Comparing nanobody designs against TusB

The target is the sulfurtransferase complex subunit TusB from Shewanella.

Target sequence: MILHHIQTSTMSDDALNTCLRYIHPTDSILLSSDAVNCLLQTQWQQRLANIKLFVLQDDLVARGLFERLMMLANKTASSFDIIDYSQFVEQSLLHDKVITW

Starting nanobody, numbered sequentially along the chain: QVQLQESGGGLVQPGSSLRLSCAASGFKFDDYLMHWVRQAPGKGPEWVSIITKSGGVKNYATSVKGRFSISRDNPSKTLYLQMNSLRPEDSAVYYCARTGPESEGDHRGLEGFDYRGQGTQVTVSS

Modelled complex:
Amino acid sequence: MILHHIQTSTMSDDALNTCLRYIHPTDSILLSSDAVNCLLQTQWQQRLANIKLFVLQDDLVARGLFERLMMLANKTASSFDIIDYSQFVEQSLLHDKVITW
Amino acid sequence: QVQLQESGGGLVQPGSSLRLSCAASGFKFDDYLMHWVRQAPGKGPEWVSIITKSGGVKNYATSVKGRFSISRDNPSKTLYLQMNSLRPEDSAVYYCARTGPESEGDHRGLEGFDYRGQGTQVTVSS
Repeated sequence: MILHHIQTSTMSDDALNTCLRYIHPTDSILLSSDAVNCLLQTQWQQRLANIKLFVLQDDLVARGLFERLMMLANKTASSFDIIDYSQFVEQSLLHDKVITW
Repeated sequence: QVQLQESGGGLVQPGSSLRLSCAASGFKFDDYLMHWVRQAPGKGPEWVSIITKSGGVKNYATSVKGRFSISRDNPSKTLYLQMNSLRPEDSAVYYCARTGPESEGDHRGLEGFDYRGQGTQVTVSS
């Protein structure tokens, strides 16, 4: 059970696409930094719908994205966990390892 | 007519648990983001938690993370707040609210919240 950490925008590289090609069904994804922007797109919320997904709250707030994300997630009936750094540390300990893409 | 009625408060000792309920009527509850907000005597309102219409995304104020859990049952038009490990600083009147349509800011503020109930009192004292 691996926690896959994505930090870059889907507009800047293929990290998330590559991660999705190799991810196992029991793995999780953590979106941080510019990667949080992908969830403003309905297509990405749908592509990630079957994966356990974590999103860092501080990075959403820093980019002014929290309200827009909540409204879109409400509209699309999406499911994911918004977590802080304390919870990120907790999840890292619950997974066998962390891979940063 | 929009109605929200909170219940489940009480006087409890530190470390106790309580489950608050919010019965909704007069609007399409299933389509709304819902919130819990609390207000202690002599203080301004404090946002506590938010849940999306499907329950798929939830968030909490830092002061309650890990202790409180928000949930909803759309068939019964009811919002819940499970409060564990209660502390004296959790003492407040608790209100449920729906998101207003004009909110442009962070959901942590009270602007754009639409709440109508009288709230339910939670008192945590030794």

All structures and binding outcomes here come from computed models of the complex, and none is measured.

The first design, S54T with K58T, looks in the model like a far worse binder than the starting nanobody, which remains the template (the best design so far). In the template's CDR2, S54 rests against target A77 and K58 grazes target I82. The variant cannot be placed reliably on TusB, so there are no new contacts to show which threonine is responsible.

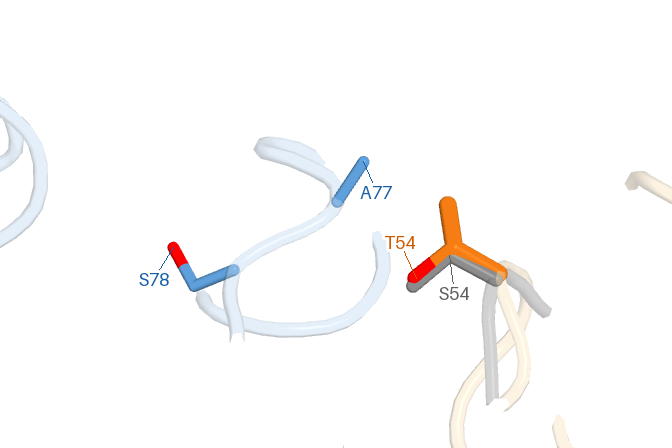
S54T overlaid on the template's pose near target A77 and S78, with the old side chain gray, the new one orange and target residues blue. Throughout, dashed lines are the polar contacts of just the one model drawn; the description keeps to bonds found in a majority of the models.

Next is G100D, and predicted binding rises. This CDR3 position has no consistent target contact as either residue, but binder H107 gains a hydrogen bond to target E67. Replacing a flexible glycine may help indirectly by shaping the loop. G100D is carried forward.

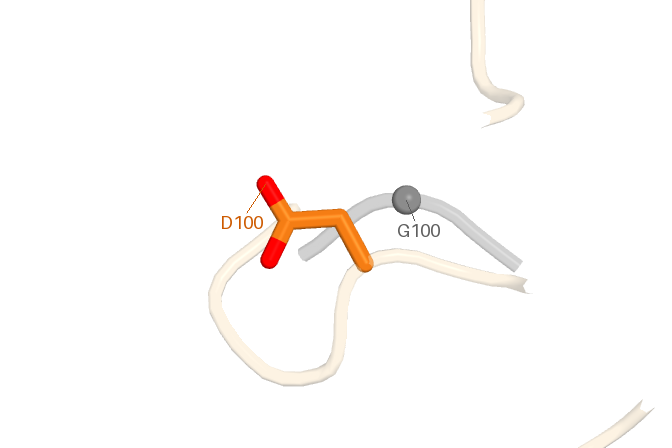
G100D, with no target residue close enough to be drawn.

Think of K53Y with E104D as a large downgrade to predicted binding. Binder K53 lies against target N74 and hydrogen-bonds to it through its own backbone, while binder E104 only brushes target E67. The edited design has no dependable pose, leaving the cause unexplained, and the template stays.

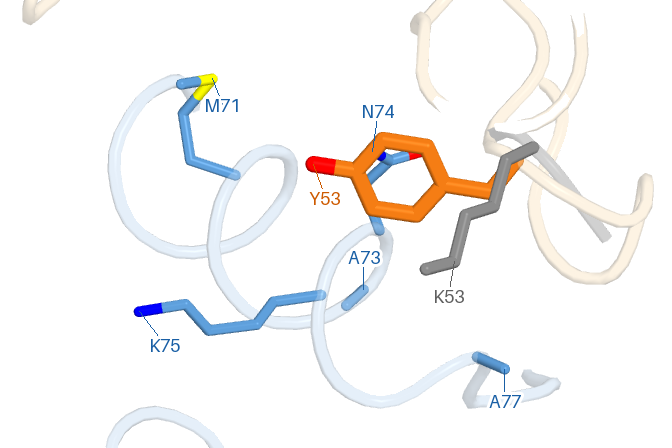
K53Y overlaid on the template's pose near target A73, N74 and A77.

It would seem that D31E with T52V leaves predicted affinity lower. Binder V52 sits against target A73 and N74 just as the threonine does. In CDR1, however, D31 makes a backbone hydrogen bond to target N74, whereas E31 hardly reaches that residue. Binder H107 gains a backbone hydrogen bond to target E67, but binder D106 also comes close to that glutamate. The lost bond and the neighboring negative charges could both contribute. Neither edit is kept.

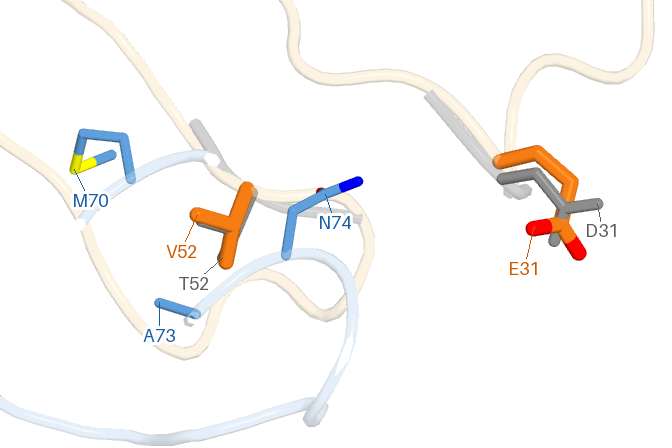
T52V and D31E with target M70, A73 and N74.

K53Y with S54T is likely a major setback for modeled binding. The template's K53 and S54 cover target N74 and A77, and the variant finds no convincing placement. Both edits add bulk at adjacent CDR2 positions, but neither has been tested alone, so their effects cannot be separated. The template is unchanged.

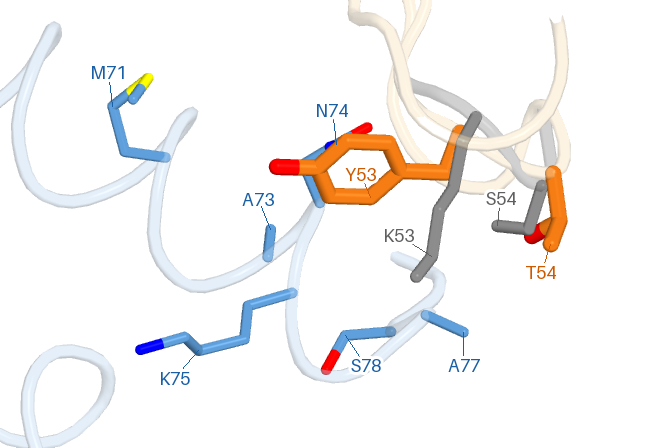
K53Y and S54T overlaid on the template's pose near target N74, A77 and S78.

Modeled next is K53Y with H107F, which appears to impair binding severely. The pair alters two contact points at once: binder K53 on target N74, and binder H107, which leans on and hydrogen-bonds to target E67. Without a trustworthy pose, there is no telling what either aromatic ring does, and this design is set aside.

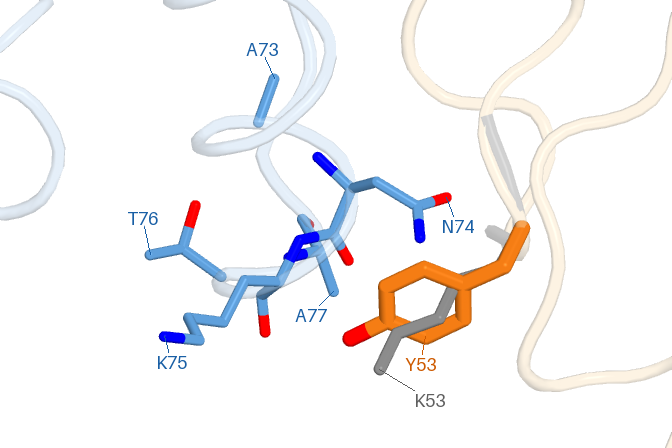
K53Y overlaid on the template's pose beside target A73 through A77.

The design with K28T and S54N looks like a better binder than the template in the prediction. Binder N54 keeps the serine's contact with target A77 and adds a hydrogen bond to its backbone, plausibly because an amide reaches farther than a serine hydroxyl. Binder K53 also gains a bond to the backbone of target N74, although binder H107 loses its bond to target E67. Binder position 28 has no stable contact before or after, which makes S54N the likelier contributor without proving it. Both edits join the template.

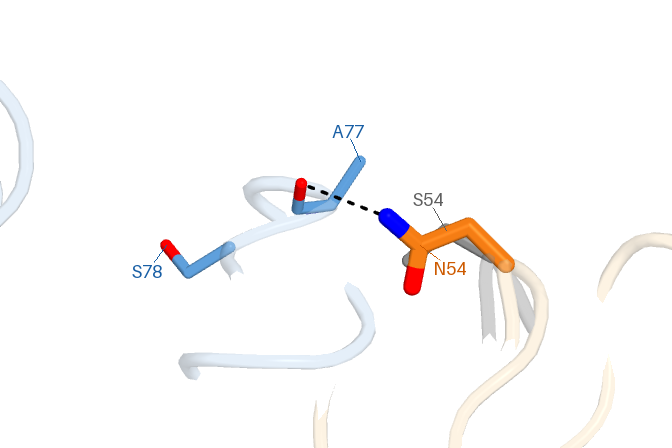
S54N with target A77 and S78.

With L33Y, binding drops sharply, per the model. Binder L33 in CDR1 nestles against target M70, M71 and N74, where an aliphatic side chain suits the two methionines. The tyrosine design has no reliable pose. This single edit owns the result, probably because a long, rigid ring with a polar tip fits that space poorly. Leucine stays.

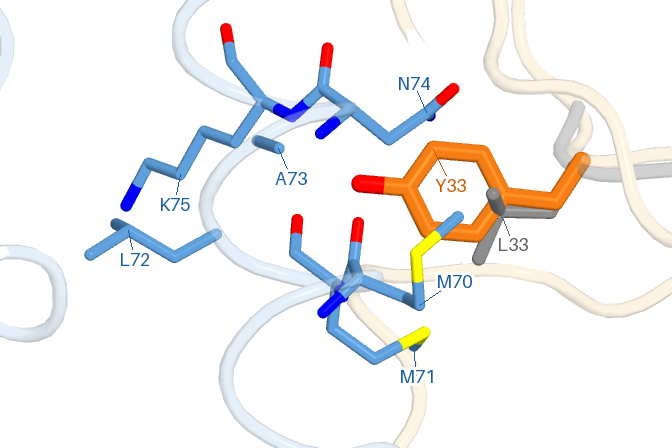
L33Y overlaid on the template's pose near target M70, M71 and N74.

V57L amounts to a steep downgrade in predicted binding. Binder V57 in CDR2 fits against target M70, S79, F80 and I82, a mostly hydrophobic patch. Leucine is hydrophobic too, yet the model can no longer settle on a complex. It is longer and branches farther from the backbone, which suggests that shape matters here. The template keeps valine.

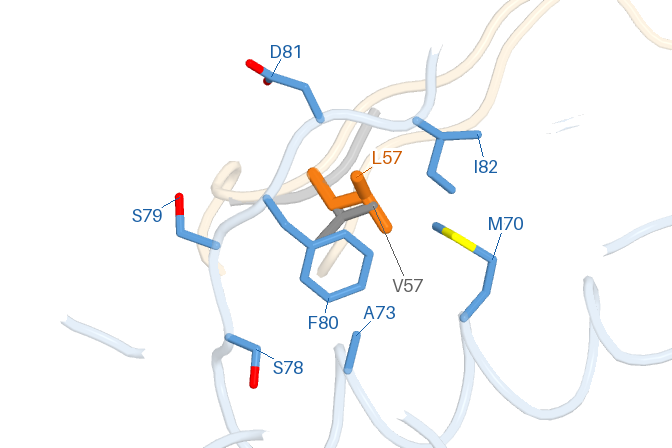
V57L overlaid on the template's pose near target M70, S79, F80 and I82.

V57I with R108D would seem to leave computed affinity far lower. Isoleucine keeps valine's branching but adds a carbon against the same patch. Binder R108 only skims target V61, F66 and E67, though aspartate there could put negative charge near the glutamate. Crowding and repulsion are both guesses, since no credible pose emerges, and both edits are dropped.

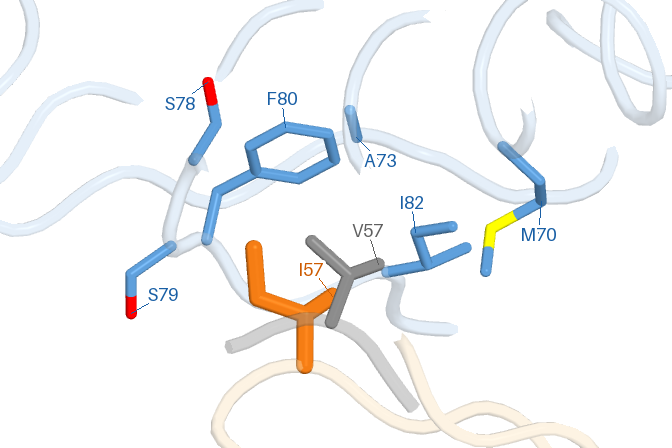
V57I overlaid on the template's pose near target M70, F80 and I82.

K53H with H107F is likely an improvement in predicted binding. Binder H53 retains the lysine's bonds with target N74 and adds hydrogen bonds to the N74 side chain and the backbone of target T76, consistent with a ring that can both donate and accept. In CDR3, H107 scarcely meets target E67 and M71, whereas F107 presses on both and bonds to E67 through its own backbone. A phenyl ring is a natural partner for methionine. These gains apparently outweigh the loss of contact between target A77 and binder positions 53 and 54. Both edits are carried forward, with the credit going to the pair.

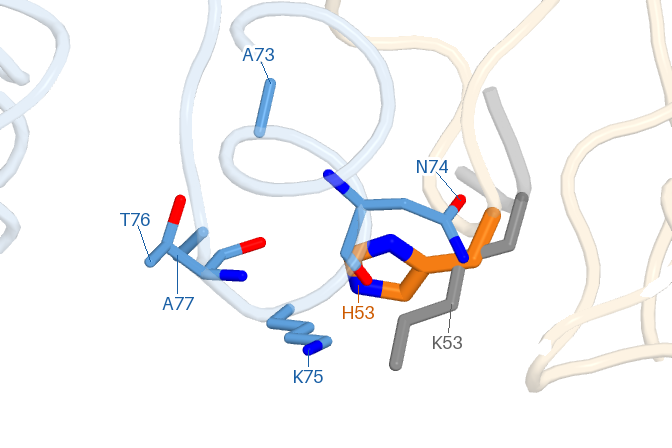
K53H with target A73 through A77, including N74 and T76.

When D31Q with L33S is modeled, it appears to weaken binding greatly. Binder Q31 preserves the backbone bond to target N74. Binder S33 makes new hydrogen bonds to N74 but gives up the leucine's packing on target M70, M71 and N74. Binder F107 also shifts onto target F66 and M70, losing M71 and its backbone bond to E67. The added polar bonds seem a poor trade for hydrophobic contact, and the template stands.

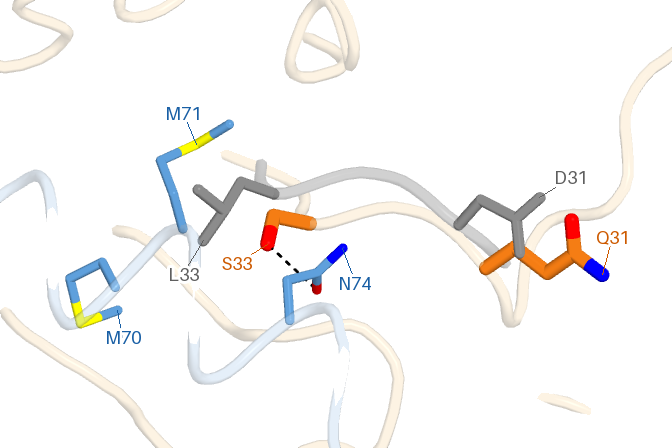
L33S and D31Q with target M70, M71 and N74.

The design combining N54D, F107M and R108M looks like a much worse binder in the model. In the template, N54 is at the fringe of target T76, A77 and S78, F107 engages target E67 and M71, and R108 lies on target F66. Losing the aromatic ring could be costly, but three edits and an uncertain pose allow no firm attribution. None is kept.

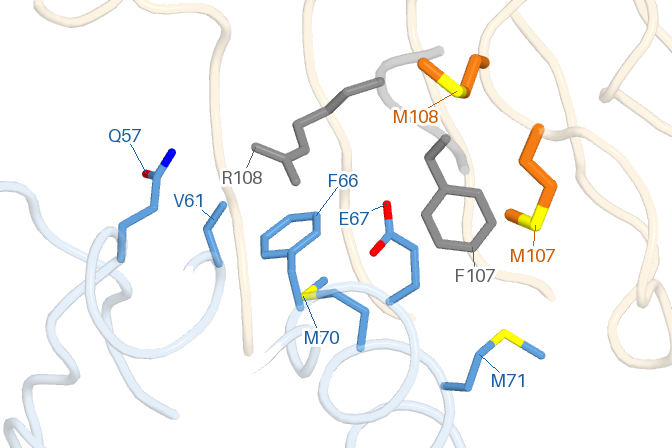
F107M and R108M overlaid on the template's pose near target F66, E67, M70 and M71.

Apply H53Y, D106R and G109Q, and modeled binding rises. Binder D106 holds a negative charge near target E67, while R106 packs against that glutamate, presumably relieving repulsion. Binder Y53 gives up the histidine's extra hydrogen bonds but keeps its own backbone bond to target N74 and lies across N74 and A77. Binder N54 regains its packing and hydrogen bond with target A77, binder F107 adds target F66, and binder position 109 still makes no steady contact. All three edits enter the template. Tyrosine at binder position 53 is evidently acceptable here, so its earlier poor showings may reflect the accompanying edits or the surrounding sequence.

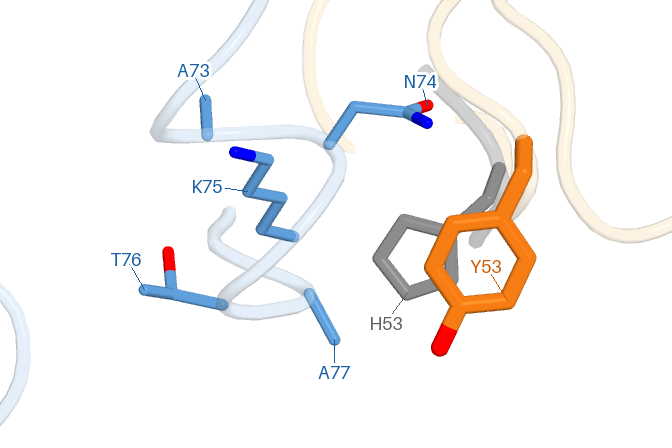
H53Y with target A73 through A77, including N74.

Think of V57T with F107Y as a heavy downgrade to expected binding. Binder V57 contacts target M70, F80 and I82, and binder F107 contacts target F66, E67 and M71. Each edit brings a hydroxyl into largely nonpolar packing, where shedding water may go unrewarded. That remains an inference, as the variant has no well-defined pose. The template is retained.

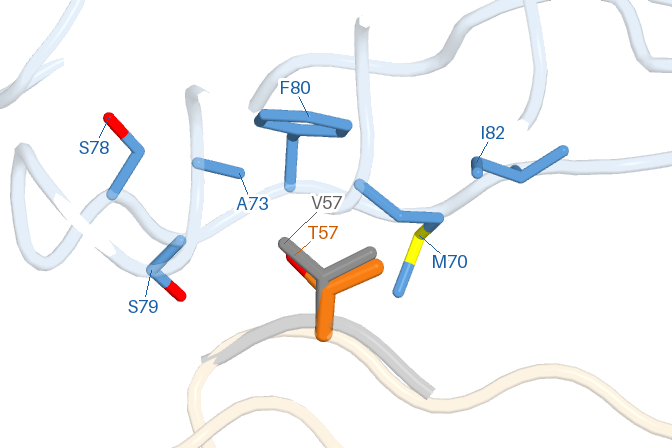
V57T overlaid on the template's pose near target M70, F80 and I82.

It would seem that Y53L with G56N leaves predicted affinity much lower. Binder G56 makes backbone hydrogen bonds to target S79 and to the backbone of F80, a strand residue. N56 loses both and merely rests on S79, which binder V57 now touches too. Glycine may permit a close approach or backbone shape that asparagine cannot match here. Binder L53 holds on to target N74 but loses A77, so it may share the blame. Neither edit is adopted.

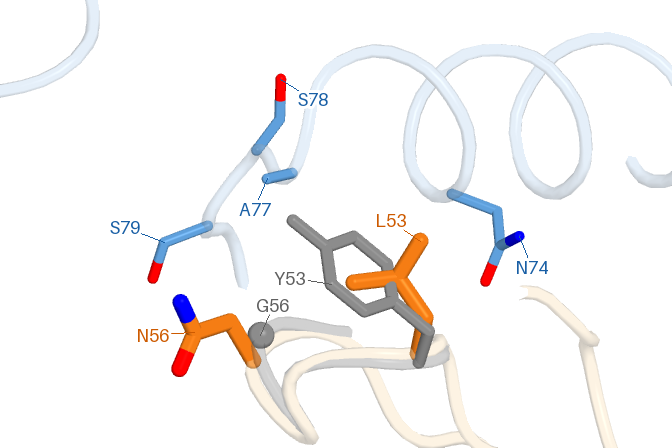
G56N and Y53L with target N74, A77, S78 and S79.

G105H with R106H is likely a setback for computed binding. Binder H106 has only glancing contact with target E67, where the arginine packs, and H105 remains about as peripheral as the glycine. Binder F107 loses target F66 while binder R108 picks it up. A shorter, mostly neutral histidine is plausibly a poorer partner for the glutamate, and the template stays.

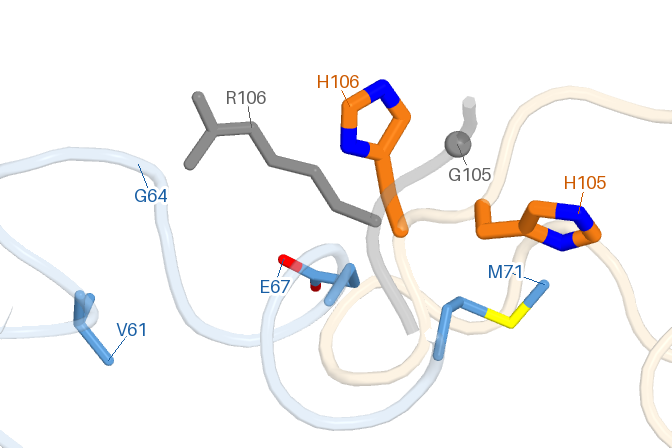
R106H and G105H with target V61, G64, E67 and M71.

The best design overall is therefore the template carrying K28T, K53Y, S54N, G100D, D106R, H107F and G109Q relative to the start. It is predicted to bind far better than the starting nanobody, with a confidently modeled interface.

Final sequence: QVQLQESGGGLVQPGSSLRLSCAASGFTFDDYLMHWVRQAPGKGPEWVSIITYNGGVKNYATSVKGRFSISRDNPSKTLYLQMNSLRPEDSAVYYCARTDPESEGRFRQLEGFDYRGQGTQVTVSS

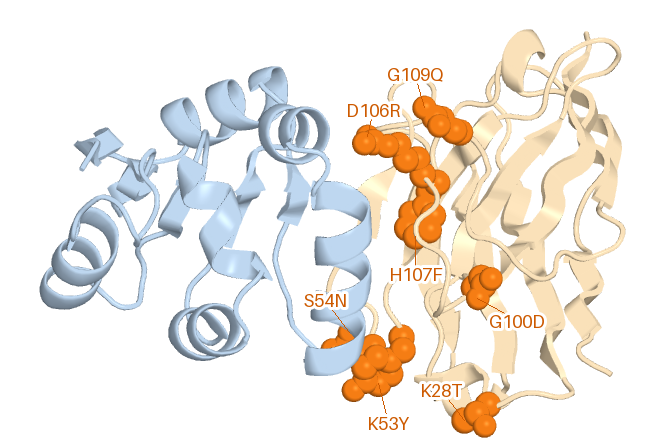
The whole final complex, with the target pale blue, the binder pale orange and side chains that differ from the start as orange spheres.

The predictions favor a binder that covers TusB's hydrophobic surface with closely fitting nonpolar side chains. Binder L33 and I50 meet target M70, with L33 also reaching M71. Binder V57 spans target M70, F80 and I82, and binder F107 lies across target F66, E67 and M71.

Around that core, they favor hydrogen bonds involving the backbone: binder D31 and Y53 to target N74, a glycine at binder 56 to target S79 and F80, and an asparagine at binder 54 to the backbone of target A77. Binder position 53 accommodates lysine, histidine or tyrosine, depending on context. Binder T52 on target A73 and N74, binder N59 on target Q57 and F66, and a salt bridge from binder K65 to target D84 round out the site, along with an arginine at binder 106 beside target E67.

The clearest things to avoid are tyrosine at binder 33 and leucine at binder 57, each tested alone. With less certainty, because the edits come in combinations, the predictions also disfavor serine at binder 33, threonine at 54, a side chain at 56, isoleucine or threonine at 57, methionine or tyrosine at 107, and negative charge near target E67.